# Side-chain requirements of a minibinder against a BFN domain protein

The target is a BFN domain-containing protein from an unclassified member of Candidatus Omnitrophota, and the sequence used here may represent a single domain of it. Its binding site combines a helical stretch, rich in phenylalanine and aliphatic residues and bordered by charges, with neighbouring strands and loops. The binder is a three-helix protein of 64 residues.

Target sequence: MIKEARITSLVSLFPLPQYVVVLEDLEKTRLVPIWIGVNEGNAIALEMQGEKFPRPLTHDLMVNLLKELGAVVEKVVVNDLKENSYYALIHVRHNGKALTLDARPSDSLALAVRLHCPIFIDETVLKKCPPVHGPISQDEIEKFKKELKTMTPEEFFKSLEEAPPAPEGGESQPPDDEEEEEGGEEEKE

Starting binder sequence: SEKEELIEEILSMLEKLEEYLKEKGKDYSIVESIKAYLKENPEGNDEIIKIAFYMLQFLRSSLQ

A model of the two together, with the target as the first chain:
Amino acid sequence: MIKEARITSLVSLFPLPQYVVVLEDLEKTRLVPIWIGVNEGNAIALEMQGEKFPRPLTHDLMVNLLKELGAVVEKVVVNDLKENSYYALIHVRHNGKALTLDARPSDSLALAVRLHCPIFIDETVLKKCPPVHGPISQDEIEKFKKELKTMTPEEFFKSLEEAPPAPEGGESQPPDDEEEEEGGEEEKE
Amino acid sequence: SEKEELIEEILSMLEKLEEYLKEKGKDYSIVESIKAYLKENPEGNDEIIKIAFYMLQFLRSSLQ
């Protein structure tokens, strides 16, 4: 069974060449964060912001090609999570026939935002993702802060808390090796 | 805010995890990705904290 979803967040990880796109089912039961490449993330961001360029970019060209061929994209489905990779299907109707294309979630979402077609997530993928709760309570915040202050790295990796399956997708992996950045200058007011 | 303070604690833990992974010669790129996400979202609303928690669980499971 598939559940309709929406893009709720798209976050650039600059200077890393990645974005995180976050999907949420319409019933707001799960969040599905997917690590995607910078090119596909830019494609999603530009369309969501309404930016128009004088020349078609790659995903604009894909839309133009589909339209010129008379192909209709009916929906996109994030249908699987295997070995740290999310998979997607693009459902196309062409010449009265239903076609299904294997695709990266990033490309599928870039098309979906341009075509305004519905986005779905298979329940098997949703069940592998953490449940969405209401607002995080003050008690939960304080409890987590205390755990973090006293927890060693070894304890972190041996925590008894339930761990979700590792998110998977062609674009859900962290980036390849890169130069270290000495972060820690994030300002709080 | 309390949520901004939580993000600071998460970032502090991530620094420890990064040093730990470096000492073990293990891949720490996931840690860098989580740090970047949190630095781009310093306001620390409920959604950001929930995603950060999921990313931490992902980090833990990817090295088990």
């Amino acid at each position: 069974m598939i559940k309709e979803a929406r893009i709720t967040s798209l976050v650039s990880l600059f200077p890393l060449p990645q974005y995180v796109v976050v999907l949420e089912d319409l019933e707001k039961t799960r969040l599905v964060p997917i690590w995607i490449g910078v090119n596909e993330g830019n494609a999603i961001a530009l369309e969501m912001q309404g930016e128009k360029f004088p020349r078609p970019l790659t995903h604009d060209l894909m839309v133009n090609l589909l339209k010129e061929l008379g192909a209709v994209v009916e929906k996109v489905v994030v249908n699987d999570l295997k070995e740290n990779s999310y998979y997607a299907l693009i459902h196309v109707r062409h010449n009265g026939k239903a076609l299904t294309l294997d695709a990266r979630p990033s490309d599928s979402l870039a098309l979906a935002v341009r075509l305004h077609c519905p986005i779905f997530i298979d329940e098997t993928v949703l069940k592998k993702c953490p449940p969405v709760h209401g607002p995080i309570s003050q008690d939960e915040i304080e409890k987590f802060k205390k755990e973090l202050k006293t927890m060693t790295p070894e304890e972190f990796f041996k925590s008894l808390e339930e761990a979700p399956p590792a998110p998977e997708g062609g674009e859900s992996q962290p980036p390849d090796d890169e130069e270290e950045e000495e972060g820690g200058e994030e300002e709080k007011e | 805010s309390e949520k901004e303070e939580l993000i600071e604690e998460i970032l502090s833990m991530l620094e420890k995890l990064e040093e730990y992974l470096k000492e073990k010669g293990k891949d720490y790129s996931i840690v860098e990705s989580i740090k970047a996400y949190l630095k781009e979202n310093p306001e620390g609303n409920d959604e950001i904290i929930k995603i950060a928690f999921y990313m931490l669980q992902f980090l833990r499971s990817s090295l088990q």

Every structure and binding outcome described here is a computational prediction, not a measurement. Each variant is made from the running best, initially the starting binder, and compared with it.

## Contacts with the target's strands and their surroundings

F58R is predicted to benefit binding. In binder helix 3, Phe58 only grazes target Asn84, whereas Arg58 rests against it and hydrogen-bonds to its side chain, its backbone and target Tyr86. The gain plausibly comes from offering these polar groups donors that a phenyl ring lacks. The binder also shifts, moving its Tyr37 from target Val11 to Trp35. The mutation is carried forward.

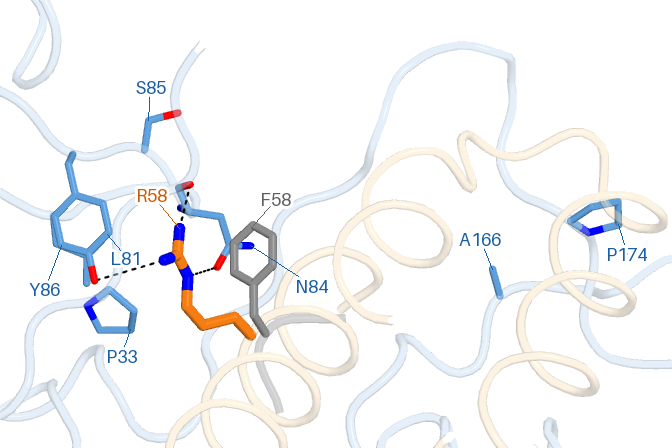
F58R near target Asn84 and Tyr86, with the old side chain in gray, the new one in orange and target residues in blue. Dashes in these pictures mark polar contacts in a single prediction; only those that persist from model to model count as bonds in the text.

For I10L, Y37Q and E40S, the predicted outcome is a loss of affinity. Binder position 10 still touches target Leu148, but helix 2 gives up contacts as the binder moves. Its Tyr37 lies against target Leu13, Val20 and Trp35, of which glutamine reaches only Leu13, and shortening Glu40 forfeits target Val11. Poorer coverage of this nonpolar patch may explain the loss.

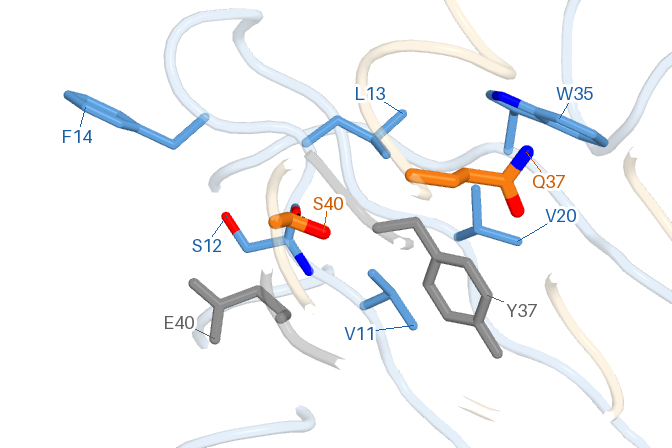
Y37Q and E40S beside target Val11, Leu13, Val20 and Trp35.

With Y37N and D46Q, the computed binding outlook is strongly negative. The variant cannot be placed reliably on the target, so its contacts are unknown. Binder Asp46 only brushes target Pro135 and Ile136 in the running best, which makes removal of the Tyr37 ring the likelier cause.

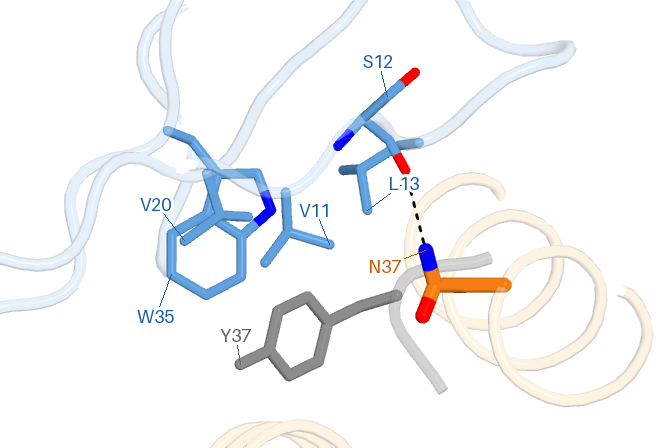
Y37N with target Leu13, Val20 and Trp35.

Together, Y37E, Q57T, R58P and R60K are predicted to harm binding severely, and no dependable complex emerges. Binder Gln57 has no stable partner, but the other mutations replace the Tyr37 ring and the arginines that hydrogen-bond to target Asn84 and the Phe156 backbone. Proline may also distort helix 3. These effects cannot be separated.

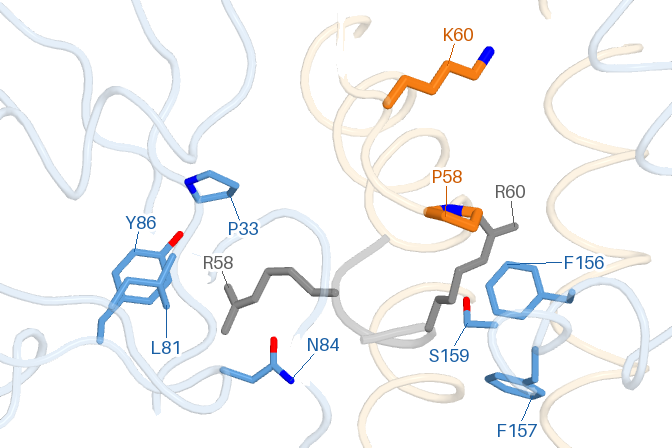
R58P and R60K near target Asn84, Tyr86 and Phe156, with the variant superimposed on the earlier design's pose.

## The target's helical face

For F53M and L56F, the prediction is reduced affinity. Binder position 53 keeps target Phe144, while position 56 extends from target Phe156 to Phe144 and Leu148 as well. However, binder Lys3 leaves target Ile141, and binder Arg60 loses its hydrogen bond to the Phe156 backbone. The added packing may come at the expense of fit elsewhere.

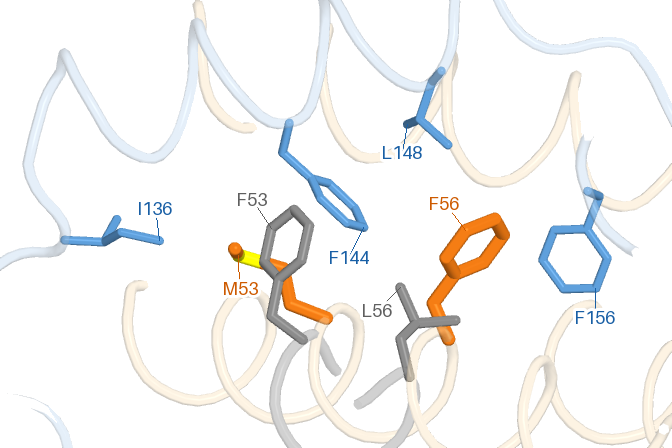
F53M and L56F against target Phe144, Leu148 and Phe156.

The modelled outlook for L6D is strongly unfavorable. In binder helix 1, Leu6 nestles among target Ile141, Phe144 and Lys145, and with aspartate there is no credible bound arrangement. A short, charged side chain probably loses that packing and is costly to withdraw from water.

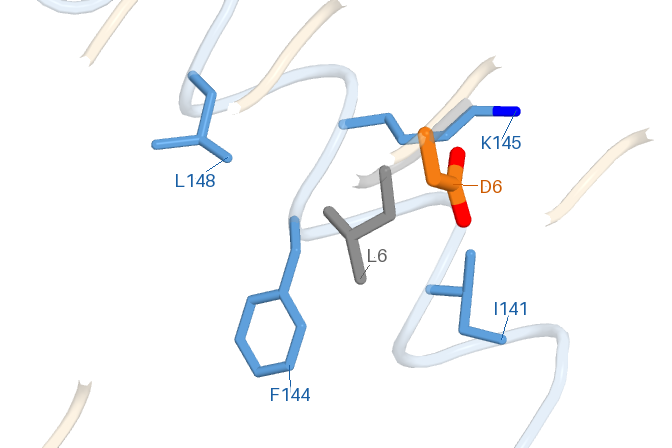
L6D among target Ile141, Phe144 and Lys145, with the variant superimposed on the earlier design's pose.

K3Y with L56M is expected to help binding. Both binder positions keep their target partners, Ile141 and Phe156 respectively, so the direct contacts do not explain the gain. Elsewhere, binder Asp46 gains a hydrogen bond to the target Ile136 backbone and binder Ile51 meets target Val22, although a salt bridge from binder Glu2 to target Lys145 disappears. Both mutations enter the running best.

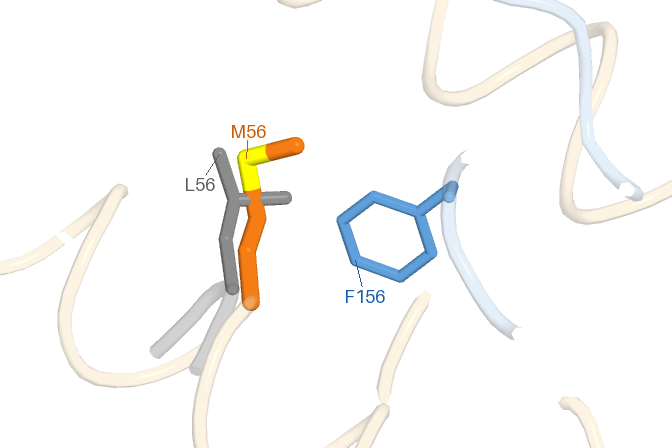
L56M beside target Phe156.

## Binder helices 1 and 3 across the site

For E9Y, L17Y, S33A and R58K, the predicted outcome is a large loss of affinity, with no trustworthy placement. Binder Glu9 lies along target Lys145, Leu148 and Lys149, and binder Leu17 sits among target Pro153, Phe156 and Phe157, so tyrosine could crowd either site. Alanine cannot keep binder Ser33's hydrogen bond to target Gln18, and lysine may not reproduce arginine's bonds to target Asn84.

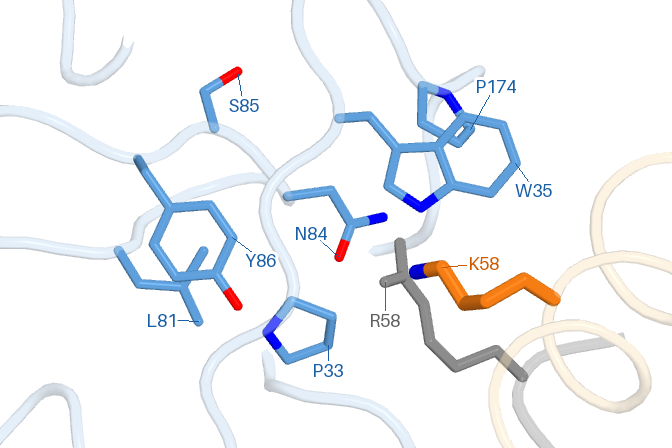
R58K near target Trp35, Asn84 and Tyr86.

With E47H, L59P and S61Q, the computed outlook is much poorer, and the bound geometry is uncertain. Binder Glu47 touches target Leu31 near the like-charged Glu24, while binder Ser61 scarcely reaches target Leu160. Proline is the main suspect, since it tends to break helices and replaces a leucine resting on target Phe156 and Phe157.

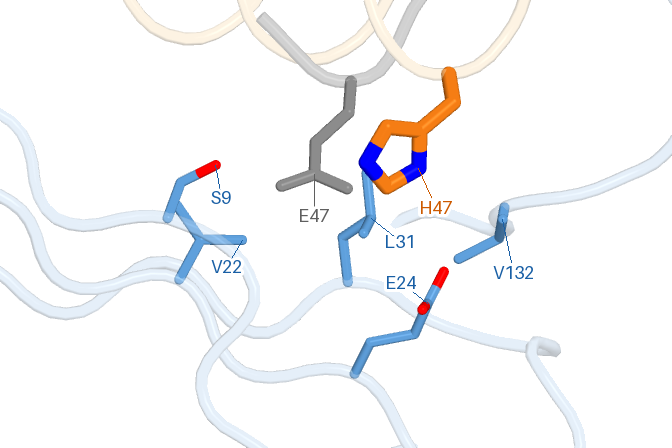
E47H near target Glu24 and Leu31.

I10M, Y20R, I49L and R58Y are jointly predicted to harm binding. Binder Arg20 forms a salt bridge with target Glu154 but lacks tyrosine's contact with Phe157. Binder Tyr58 meets target Pro33, Trp35 and Cys129 and hydrogen-bonds to Tyr86, but abandons Asn84. In the shifted complex, binder Met10 adds target Phe144, and position 49 trades target Ile136 for Ile141, which binder Tyr3 releases. The new contacts apparently do not repay those lost.

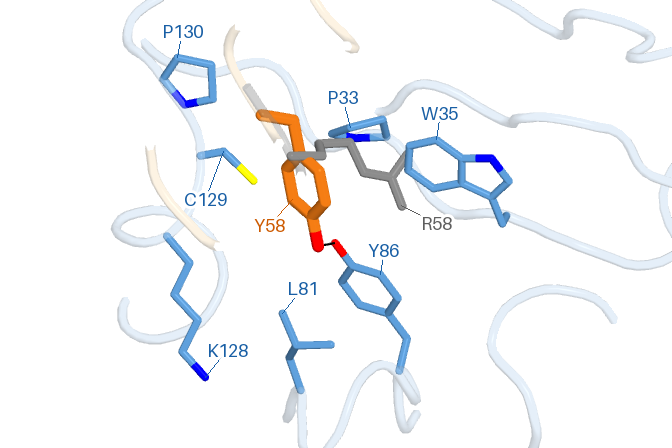
R58Y near target Pro33, Trp35, Tyr86 and Cys129, with the old binder superimposed on the new pose.

For M13L and K16R, the predicted outcome is a gain of affinity. Binder Lys16 hardly engages the target, whereas Arg16 hydrogen-bonds to the backbones of target Leu148 and Met151 and leans on Pro153. Binder position 13 keeps target Met151 but releases Leu148 and Phe156. Arginine's reach to backbone carbonyls near a helix end plausibly drives the gain, though it is not tested alone. Both mutations are retained.

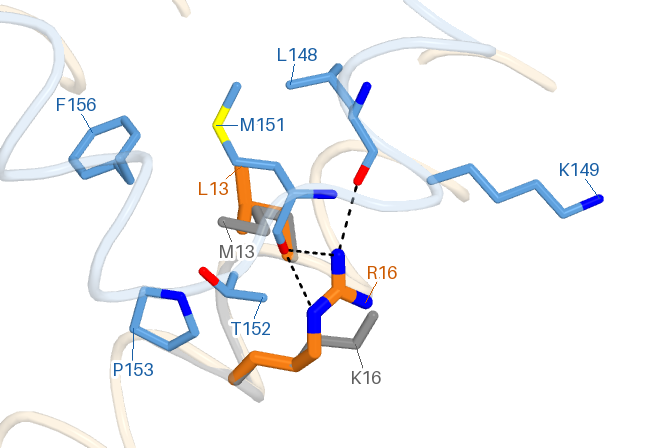
M13L and K16R beside target Leu148, Met151 and Pro153.

## The target's loops and adjoining surfaces

With Y28S, E47L and K50R, the modelled binding outlook is strongly negative. Binder position 28 has no steady partner in either form, and position 47 keeps target Leu31. Binder Lys50 hydrogen-bonds to the target backbone from Pro131 to Gly134; arginine keeps only the Gly134 bond, while adding a salt bridge to target Glu140. The binder also moves, taking its Leu17 and Leu21 off target Phe157. Either loss could contribute.

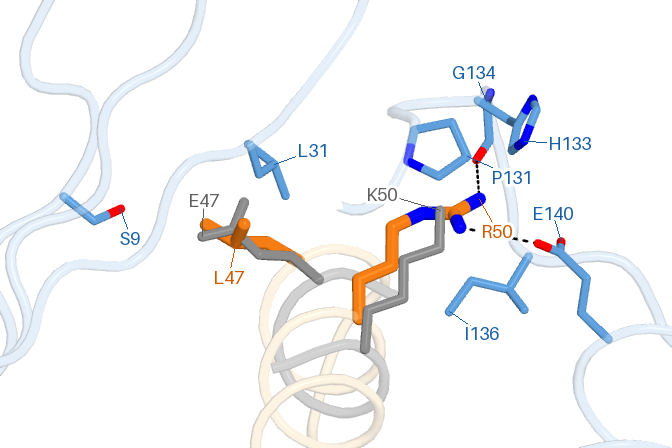
K50R and E47L near target Leu31, Gly134 and Glu140, with the old binder superimposed on the new pose.

L17I, S29R, A36N and K50R are together predicted to benefit binding. As the binder repositions, its previously unengaged position 29 reaches target Pro15 and Leu16, and its Asn36 exchanges alanine's contact with target Leu13 for a hydrogen bond to the Phe14 backbone. Binder Ile30, Glu32 and Ser33 also gain contacts with this loop, while Ile17 preserves leucine's partners. Binder Arg50 again sheds backbone bonds, so the fuller engagement of helix 2 seems the likelier explanation. All four mutations are carried forward.

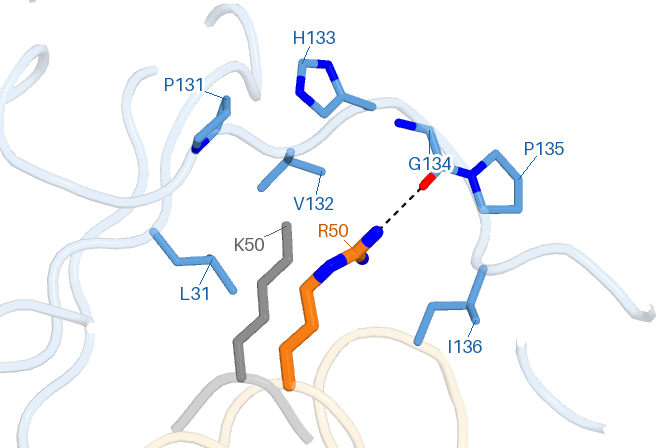
K50R beside target Leu31, Gly134 and Ile136.

For E19K, K24R and M55L, the prediction is increased affinity. Binder position 19 remains without a stable partner, and Arg24 only skims target Glu154. Binder position 55 moves from target Trp35 to target Leu13, while binder Tyr54 gains packing and a hydrogen bond with Trp35, perhaps because leucine leaves it room. Binder Arg50 also bonds to the target His133 backbone. This variant becomes the running best.

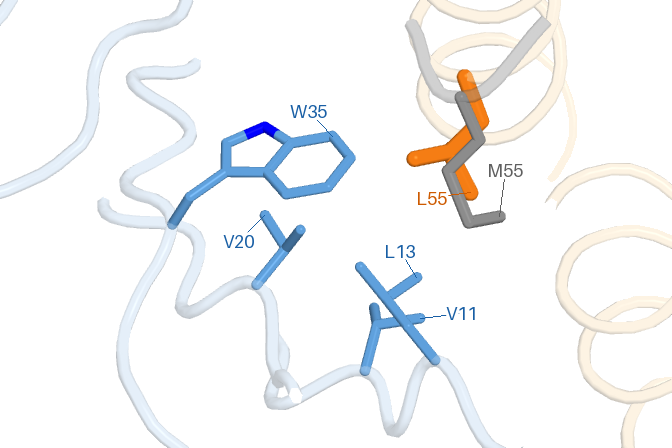
M55L near target Leu13 and Trp35.

With S61K and L63H, the computed binding outlook is about neutral. Binder position 61 stays at the fringe of the interface, and histidine preserves leucine's contact with target Phe157, which may explain the tolerance. Neither mutation is kept.

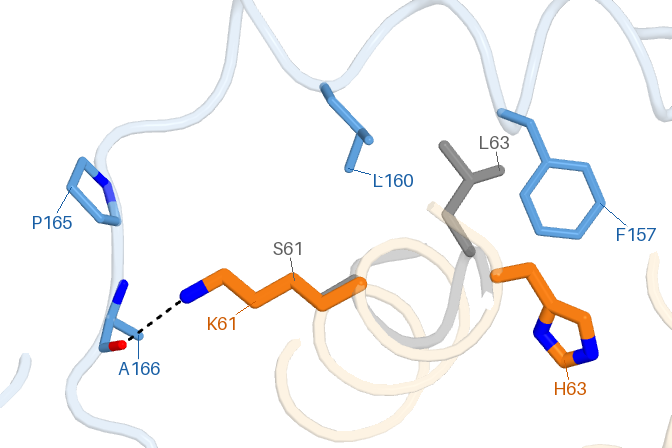
S61K and L63H near target Phe157, Leu160 and Pro165.

I51W is predicted to be very harmful to binding. Binder Ile51 rests on target Val22, and tryptophan reaches Val11 and Val20 too, but binder Glu47 loses its hydrogen bonds to target Thr8 and Ser9. The bulky ring probably prevents helix 3 from seating properly against the strands, so isoleucine stays.

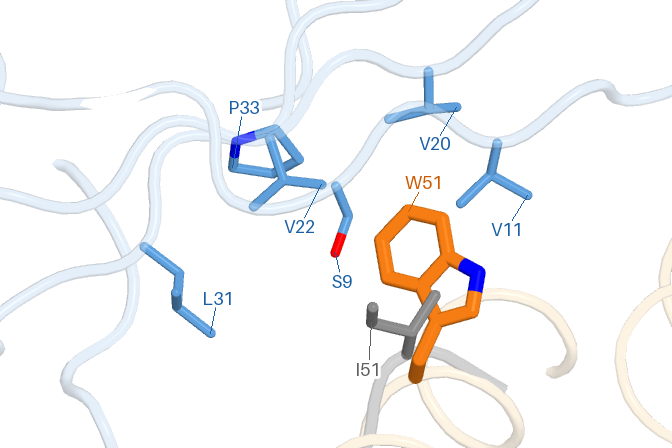
I51W against target Val11, Val20 and Val22.

## The interface as a whole

The best design overall carries K3Y, M13L, K16R, L17I, E19K, K24R, S29R, A36N, K50R, M55L, L56M and F58R. Its complex is modelled with confidence, and it is predicted to bind far better than the starting binder.

Final binder sequence: SEYEELIEEILSLLERIEKYLKERGKDYRIVESIKNYLKENPEGNDEIIRIAFYLMQRLRSSLQ

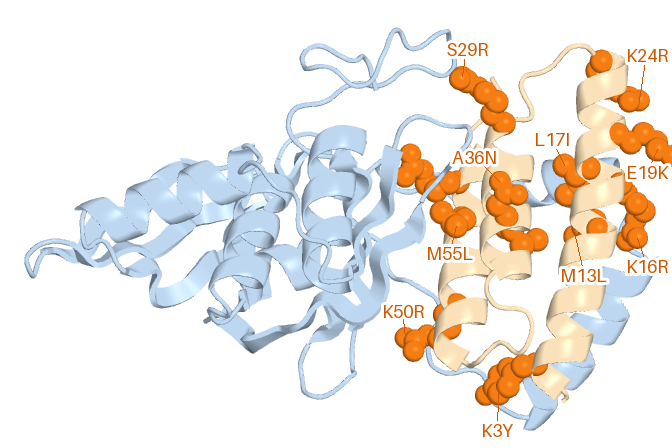
The final complex, with the target in pale blue, the binder in pale orange and side chains that differ from the start as orange spheres.

Against the target's helices, the predictions favor a nonpolar binder face: leucine at position 6 for target Ile141 and Phe144, and aliphatic residues or methionine at 17, 56 and 59, with tyrosine at 20, around target Phe156 and Phe157. Against the strands, they favor the modest bulk of isoleucine at binder position 51 and, less certainly, tyrosine at 37.

Around this core, they favor hydrogen-bond donors. Binder Arg58 is the only gain demonstrated alone, although its target partners in the final complex are Trp35 and Glu168 rather than Asn84. Binder Arg16 and Asn36, which bond to target backbone, and Arg29, which covers a target loop, are supported only in combination with other mutations.

The predictions argue against aspartate at binder position 6 and tryptophan at 51 and, more tentatively, against proline in helix 3 and smaller polar residues at 37. They also caution against added bulk that gains local contacts while displacing established ones nearby.